# Substitutions in a nanobody against a DUF6883 domain-containing protein

The target is a DUF6883 domain-containing protein from Cupriavidus; the sequence shown may be one domain of it. The binder is a nanobody, and both chains are numbered sequentially from their first residue.

Target sequence: MTLGGDKSSSVGFDTSNLESKLSGYLLVAAHPQNQTKANWFSQALGFDRSNWRDLASQLRFDPATAVATKTTQYGQTYEQVIPITGANGKTINTTFVFMKDNSGTVRFVTGIPTKK

Starting nanobody, the first baseline: QVQLQESGGGLVQAGGSLRLSCAASGHTSSIHIIGWFRQAPGKEREFVGAINWSGGSTSYADSVKDRFTISRDNAKNTVYLEMNNLKPEDTAVYYCAALVTKGYDPRDRQVYDYWGQGTQVTVSS

No laboratory measurements were used here: the structures and all effects on binding are computational predictions.

## Val111→Ile + Asp113→Asn

Both residues lie in CDR3, the nanobody's third binding loop. In the baseline, the backbone of Val111 hydrogen-bonded to the target's Lys21, a helix residue, and Asp113 formed a salt bridge with the same lysine. The double mutant is predicted to impair binding, so the baseline stood. Its modelled placement on the target was not reliable enough to read new contacts. Losing the charge pair with Lys21 may have contributed, but the two substitutions were not separated.

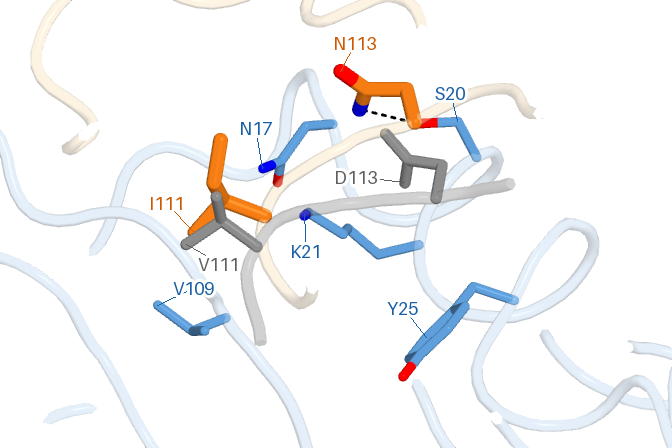
Close-up of Val111→Ile and Asp113→Asn, with old side chains in gray, new ones in orange and target residues Asn17, Ser20, Lys21, Tyr25 and Val109 in blue. Throughout, dashed lines are the polar contacts of just the one model drawn; the text goes by what most predictions agree on, which may be fewer bonds.

## Gly55→Ser + Val111→Ile + Asp113→Asn

This mutant combined the same two CDR3 substitutions with one in CDR2, where Gly55 had no steady contact with the target. Val111 and Asp113 again started from their backbone hydrogen bond and salt bridge to the target's Lys21. The combination is computed to be unfavorable, and the baseline was kept. Its pose was also uncertain. Ser55 evidently did not rescue the pair, though the contacts do not show whether it had any effect of its own.

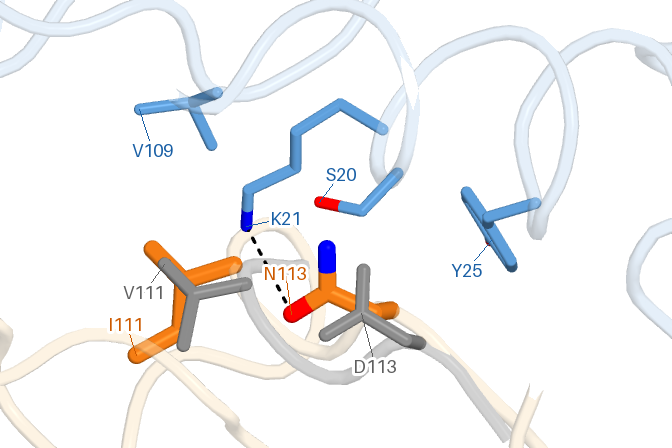
Close-up of Val111→Ile and Asp113→Asn in the triple mutant, with target residues Ser20, Lys21, Tyr25 and Val109.

## Val100→Ile + Asp105→Glu + Arg109→Ile

All three positions are in CDR3. Val100 had no steady target contact, Asp105 packed against the target's Tyr74, a loop residue, and Arg109 packed against its Gln33. Predicted affinity is lower for this mutant, which left the baseline in place. No dependable set of new contacts emerged. One possible reason is that Ile109, being nonpolar, is a poorer neighbor than Arg for the polar Gln33.

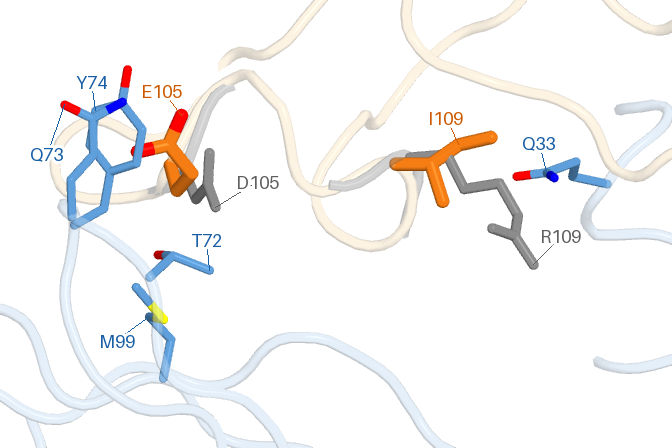
Close-up of Asp105→Glu and Arg109→Ile laid onto the earlier design's pose, with target residues Gln33, Thr72, Gln73, Tyr74 and Met99.

## Gln110→Arg + Val111→Ile

Gln110, also in CDR3, packed against the target's Thr110, on a strand. Val111 still supplied its backbone hydrogen bond to the target's Lys21. This double mutant is predicted to improve binding and became the new baseline. Arg110 packed against both Val109 and Thr110 of the target, while Ile111 kept the backbone hydrogen bond and added packing on Val109. The larger side chains probably covered more of this strand, but the gain cannot be assigned to either one.

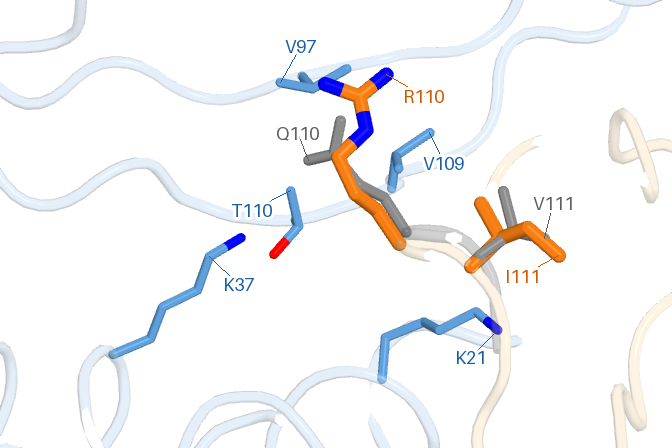
Close-up of Gln110→Arg and Val111→Ile, with target residues Lys21, Lys37, Val97, Val109 and Thr110.

## Thr101→Asn + Tyr104→Arg + Asp105→Trp

Thr101 made slight contact with the target's Asn17 and Arg107. Tyr104 did far more: its side chain hydrogen-bonded to Asn17 and to the backbone of Phe108, and it packed among Lys21, Arg107, Phe108 and Val109. Asp105 hydrogen-bonded to the target's Thr72 and packed on Tyr74. The triple mutant is computed to be strongly unfavorable, so the baseline did not change. The model gave no trustworthy new interface. Arg104 would put a positive charge near the target's Lys21 and Arg107, a likely source of repulsion.

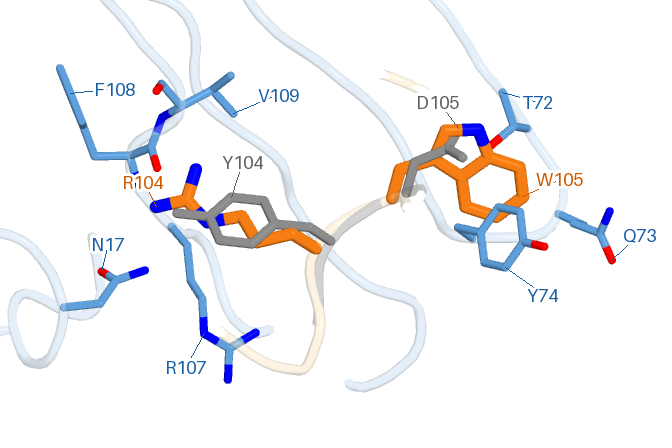
Close-up of Tyr104→Arg and Asp105→Trp laid onto the earlier design's pose, with target residues Asn17, Thr72, Gln73, Tyr74, Arg107, Phe108 and Val109.

## Tyr104→Met + Asp105→Gln + Arg110→Ile

Here Tyr104, with its two side-chain hydrogen bonds and broad packing, was replaced together with Asp105, which touched the target's Thr72 and Tyr74, and Arg110, which packed on Val109 and Thr110. Predicted affinity is much lower, and the baseline was retained. The mutant's position on the target was too uncertain to interpret. Met104 can fill space but has no hydroxyl with which to replace Tyr104's hydrogen bonds, which may explain part of the loss.

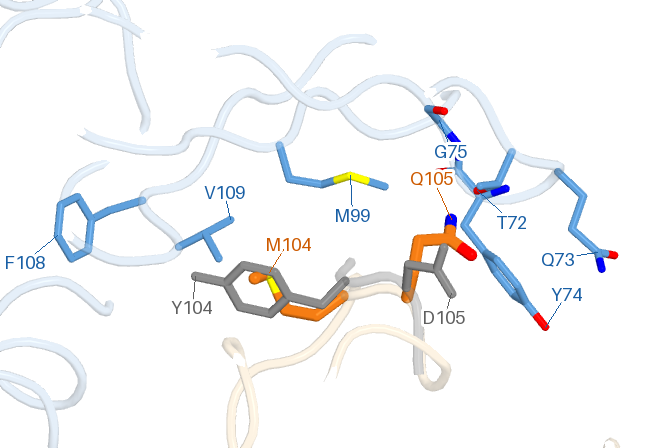
Close-up of Tyr104→Met and Asp105→Gln laid onto the earlier design's pose, with target residues Thr72, Gln73, Tyr74, Gly75, Met99, Phe108 and Val109.

## Gly103→Tyr + Tyr104→Ser + Pro106→Leu

Gly103 lightly touched the target's Met99, Asp101 and Arg107, next to the heavily used Tyr104. Pro106 packed on Tyr74. This mutant is predicted to impair binding severely and was not carried forward. No clear binding arrangement was recovered. Ser104 keeps a hydroxyl but is far too small to replace the packing of an aromatic ring. The new Tyr at 103 apparently did not compensate from next door.

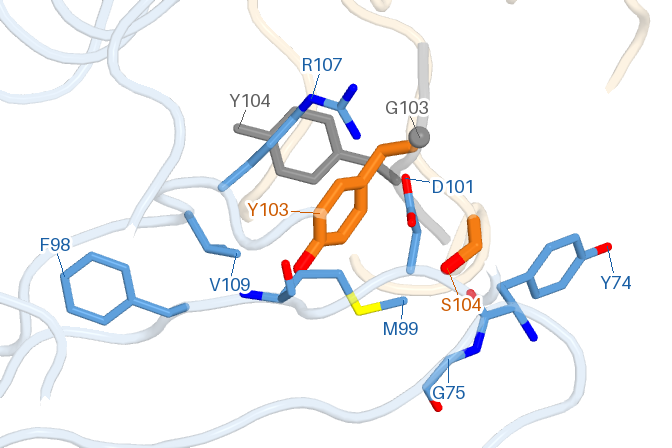
Close-up of Gly103→Tyr and Tyr104→Ser laid onto the earlier design's pose, with target residues Tyr74, Gly75, Phe98, Met99, Asp101, Arg107 and Val109.

## Asp105→Glu + Pro106→Asn + Tyr112→Phe

Tyr104 was left intact this time. Asp105 hydrogen-bonded to the target's Thr72 and packed on Tyr74, Pro106 packed on the same tyrosine, and Tyr112 slightly contacted Tyr25. The mutant is computed to be strongly unfavorable; the baseline remained. Its contacts could not be resolved with confidence. Glu105 preserves the negative charge, so charge loss at 105 cannot be the explanation. Replacing Pro106's nonpolar surface with a polar Asn beside Tyr74 may have contributed.

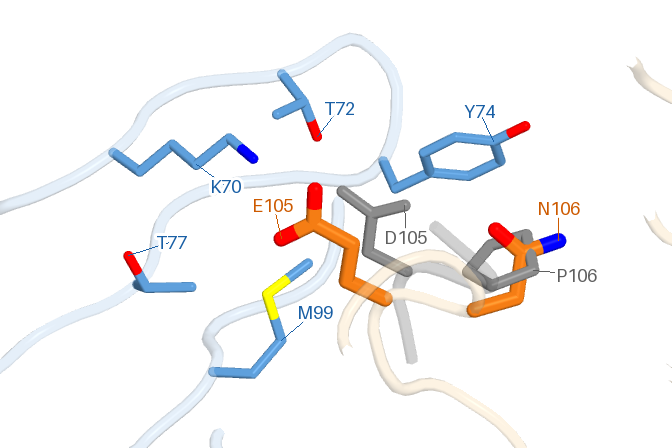
Close-up of Asp105→Glu and Pro106→Asn laid onto the earlier design's pose, with target residues Lys70, Thr72, Tyr74, Thr77 and Met99.

## Gly103→Ala + Tyr104→Leu

Gly103 had only its light contacts with the target's Met99, Asp101 and Arg107, whereas Tyr104 held its hydrogen bonds to Asn17 and the Phe108 backbone. For this pair, predicted affinity is much lower, and the baseline carried on. The computed complex was not well defined. Leu104 is nonpolar and cannot form either side-chain hydrogen bond, a plausible reason, although Ala103 was present too.

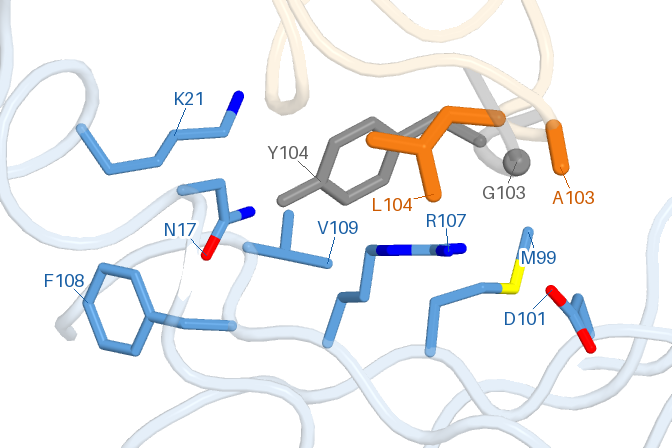
Close-up of Gly103→Ala and Tyr104→Leu, with target residues Asn17, Lys21, Met99, Asp101, Arg107, Phe108 and Val109.

## Leu99→Ile + Val100→Leu + Asp113→Asn

Leu99 made a slight contact with the target's Lys21, Val100 had no steady contact, and Asp113 formed its salt bridge with Lys21. This triple mutant is predicted to improve binding by a large margin, and it became the new baseline. Ile99 and Leu100 behaved much as their predecessors had. The side chain of Asn113 hydrogen-bonded to both Lys21 and the backbone of Ser20, while Ile111 lost its packing on Val109. Asn, uncharged but polar, probably made up for the salt bridge with these hydrogen bonds. Since Asn113 had fared poorly in earlier company, its value seems to depend on the surrounding loop.

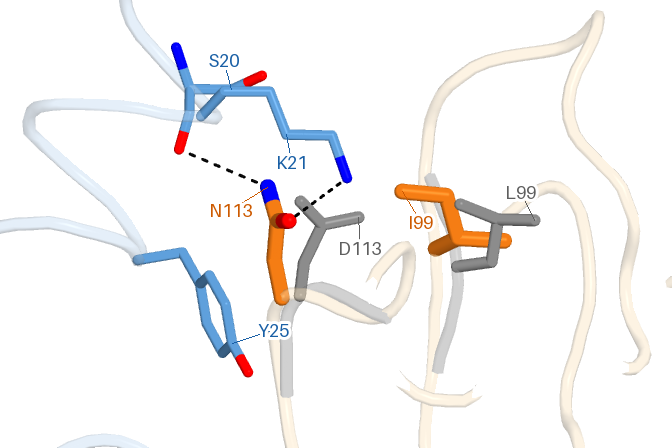
Close-up of Leu99→Ile and Asp113→Asn, with target residues Ser20, Lys21 and Tyr25.

## Gly103→Ala + Tyr104→Arg + Tyr112→Leu

In the new baseline, Tyr104 also packed on the target's Met99, in addition to its earlier contacts. Gly103 still made light contacts, and Tyr112 slightly touched Lys21 and Tyr25. The mutant is predicted to impair binding greatly and was set aside. No reliable new contacts could be assigned. As before, Arg104 would bring positive charge toward the target's Lys21 and Arg107, and it has no aromatic ring.

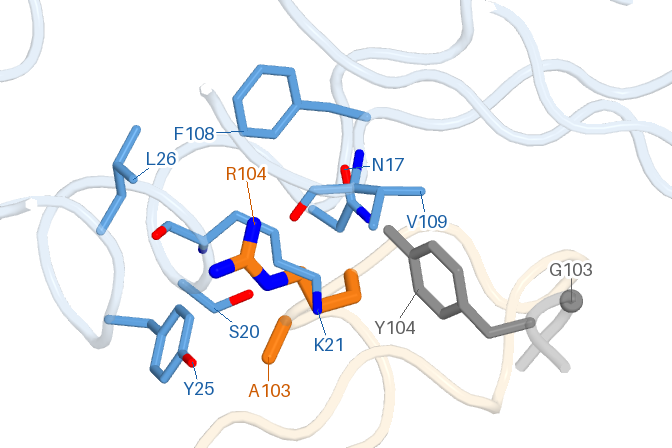
Close-up of Gly103→Ala and Tyr104→Arg laid onto the earlier design's pose, with target residues Asn17, Ser20, Lys21, Tyr25, Leu26, Phe108 and Val109.

## Lys102→Arg + Asp105→Ser

Lys102 used its backbone to hydrogen-bond to the target's Arg107. Asp105 hydrogen-bonded to Thr72 and packed on Tyr74. Together the substitutions are computed to be strongly unfavorable, and the baseline was unaltered. The model again lacked a convincing placement. Ser105 is smaller than Asp and so offers less surface to Tyr74, which may matter; Arg102 cannot be excluded as a cause.

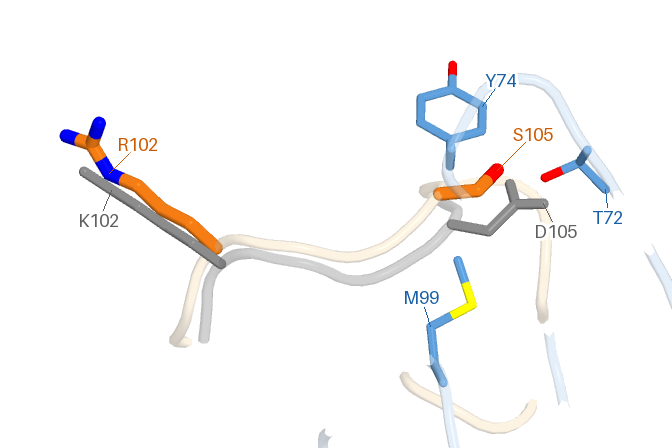
Close-up of Lys102→Arg and Asp105→Ser laid onto the earlier design's pose, with target residues Thr72, Tyr74 and Met99.

## Lys102→Ser + Gly103→Arg + Tyr104→Phe

Three neighbors changed at once: Lys102, with its backbone hydrogen bond to the target's Arg107; Gly103, with its light contacts; and Tyr104, with its full set. Predicted affinity is far lower for the mutant, so the preceding baseline continued. Its interface was not confidently resolved. Phe104 retains the ring but lacks the hydroxyl needed for Tyr104's side-chain hydrogen bonds, which suggests that the ring alone may not suffice.

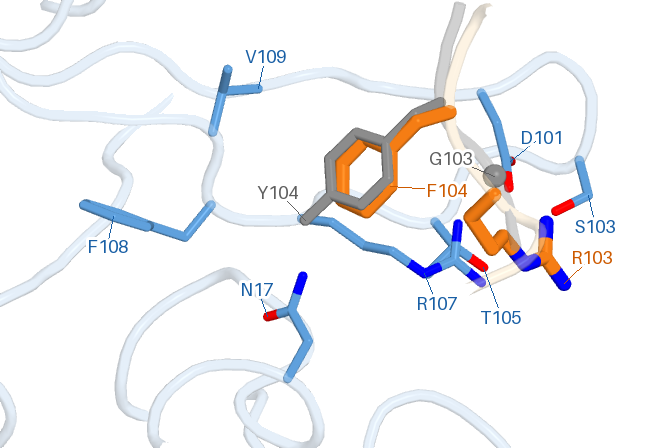
Close-up of Gly103→Arg and Tyr104→Phe laid onto the earlier design's pose, with target residues Asn17, Asp101, Ser103, Thr105, Arg107, Phe108 and Val109.

## Asp105→Pro + Arg110→Asn

Asp105 touched the target's Thr72 and Tyr74, and Arg110 packed on Thr110. This pair is predicted to weaken binding severely; the baseline was preserved. The new contacts were too uncertain to describe. Pro105 has no polar side-chain group to replace the hydrogen bond to Thr72, a reasonable partial explanation, while the shorter Asn110 remains a second suspect.

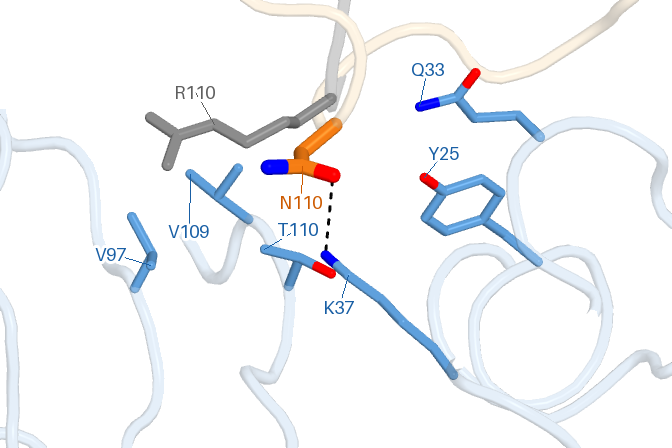
Close-up of Arg110→Asn, with target residues Tyr25, Gln33, Lys37, Val97, Val109 and Thr110.

## Thr101→Asn + Arg110→Lys + Tyr112→Trp

Thr101 lightly touched the target's Asn17 and Arg107, Arg110 packed on Thr110, and Tyr112 slightly contacted Lys21 and Tyr25. The mutant is computed to be strongly unfavorable and did not displace the baseline. No dependable pose was available. Lys110 keeps the positive charge and Trp112 stays aromatic, so these modest former contacts do not explain so large a drop.

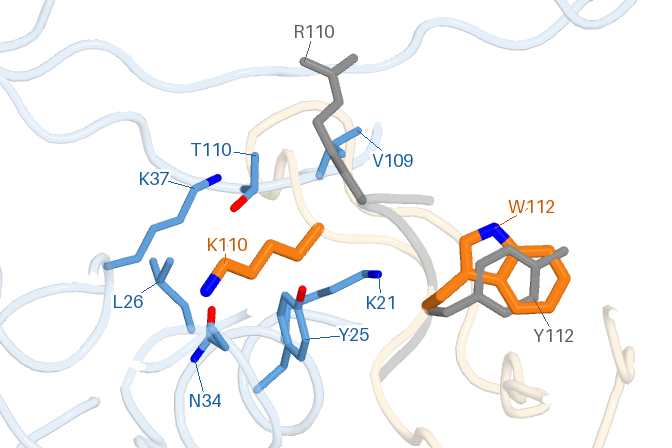
Close-up of Arg110→Lys and Tyr112→Trp laid onto the earlier design's pose, with target residues Lys21, Tyr25, Leu26, Asn34, Lys37, Val109 and Thr110.

## Ile33→Thr + Arg107→Asn

Ile33, in CDR1, had no steady target contact. The binder's Arg107, in CDR3, only grazed the target's Tyr74. The double mutant is predicted to improve binding and was adopted as the new baseline. Neither Thr33 nor Asn107 formed a steady contact with the target. The contacts therefore do not explain the gain, and the two substitutions remain unseparated.

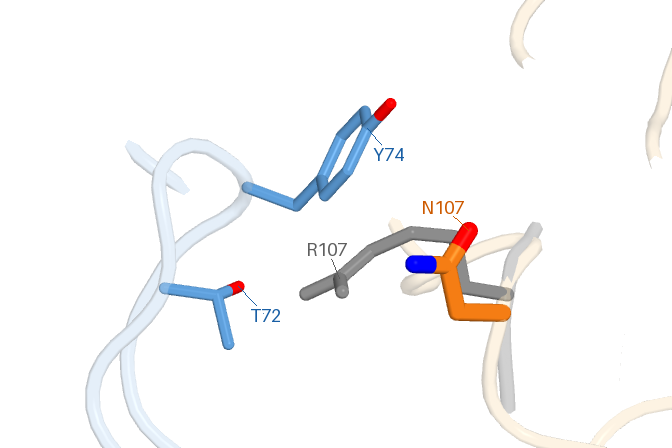
Close-up of the binder's Arg107→Asn, with target residues Thr72 and Tyr74.

## Tyr104→Gln + Asp105→Asn

Tyr104 kept its hydrogen bonds to the target's Asn17 and the Phe108 backbone, along with its packing on Lys21, Met99, Arg107, Phe108 and Val109. Asp105 packed on Tyr74. Predicted affinity is much lower for the double mutant, and the baseline was not replaced. Its computed placement was unreliable. Gln104 is polar enough to hydrogen-bond but has no aromatic ring, so lost packing is a likely contributor.

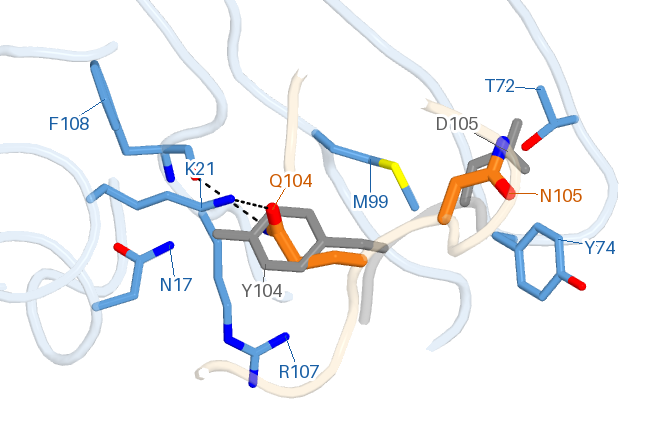
Close-up of Tyr104→Gln and Asp105→Asn, with target residues Asn17, Lys21, Thr72, Tyr74, Met99, Arg107 and Phe108.

## Arg109→Glu + Tyr112→Leu

By this stage Arg109 had no steady target contact, and Tyr112 made only slight contact with the target's Lys21 and Tyr25. The pair is predicted to impair binding severely, leaving the baseline as it was. No trustworthy interface was modelled. Leu112 gives up an aromatic ring and Glu109 reverses a charge, but the sparse former contacts do not account for the size of the effect.

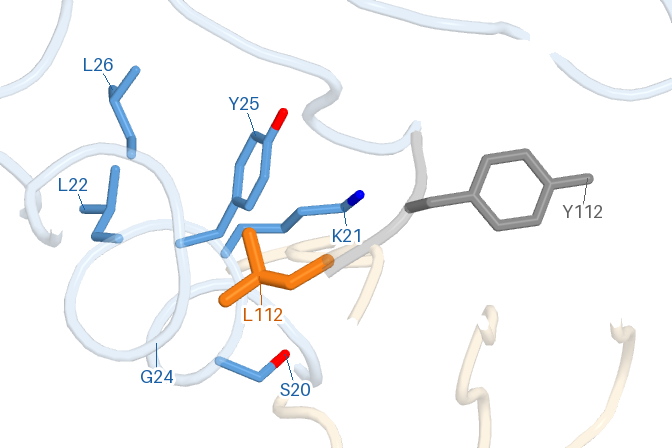
Close-up of Tyr112→Leu laid onto the earlier design's pose, with target residues Ser20, Lys21, Leu22, Gly24, Tyr25 and Leu26.

## The best design overall

The best design was the mutant that introduced Thr33 and Asn107. Relative to the start, it carries Ile33→Thr, Leu99→Ile, Val100→Leu, Arg107→Asn, Gln110→Arg, Val111→Ile and Asp113→Asn, and its predicted affinity is much higher.

Final nanobody: QVQLQESGGGLVQAGGSLRLSCAASGHTSSIHTIGWFRQAPGKEREFVGAINWSGGSTSYADSVKDRFTISRDNAKNTVYLEMNNLKPEDTAVYYCAAILTKGYDPNDRRIYNYWGQGTQVTVSS

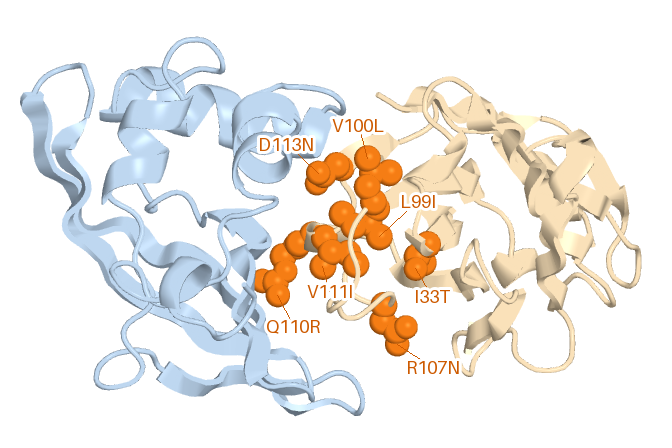
The whole final complex, with the target in pale blue, the binder in pale orange and the side chains that differ from the start as orange spheres.

## What this target wants from a binder

The predictions favor a CDR3 centered on Tyr104. Its ring packs among the target's Lys21, Met99, Arg107, Phe108 and Val109, while its side chain hydrogen-bonds to Asn17 and the Phe108 backbone. Arg, Met, Ser, Leu, Phe and Gln all coincided with large predicted losses there. Other substitutions were always present, but the pattern favors a side chain that is both aromatic and able to hydrogen-bond.

Beside it, Asp105 and Pro106 meet the target's Tyr74. Every replacement tried at either position accompanied a predicted loss, including Glu105, so keeping both is the cautious choice. Gly103 and Tyr112 also deserve caution, although their contacts are slight and their effects were never isolated.

Near the target's Lys21 and Ser20, position 113 favors a small, polar side chain. Asn worked well there alongside Ile99, Leu100, Arg110 and Ile111, but not in the earlier combinations, so it should be judged with its neighbors. The backbone at 111 supplies a hydrogen bond to Lys21, and Ile is compatible with it. At 110, Arg suits the strand around Thr110; Ile, Asn and Lys each appeared in mutants with large predicted losses.

Thr33 and Asn107 are favored as a pair, for reasons the contacts do not reveal. Above all, the predictions advise against disturbing Tyr104 or placing a positive charge there, close to the target's own Lys21 and Arg107.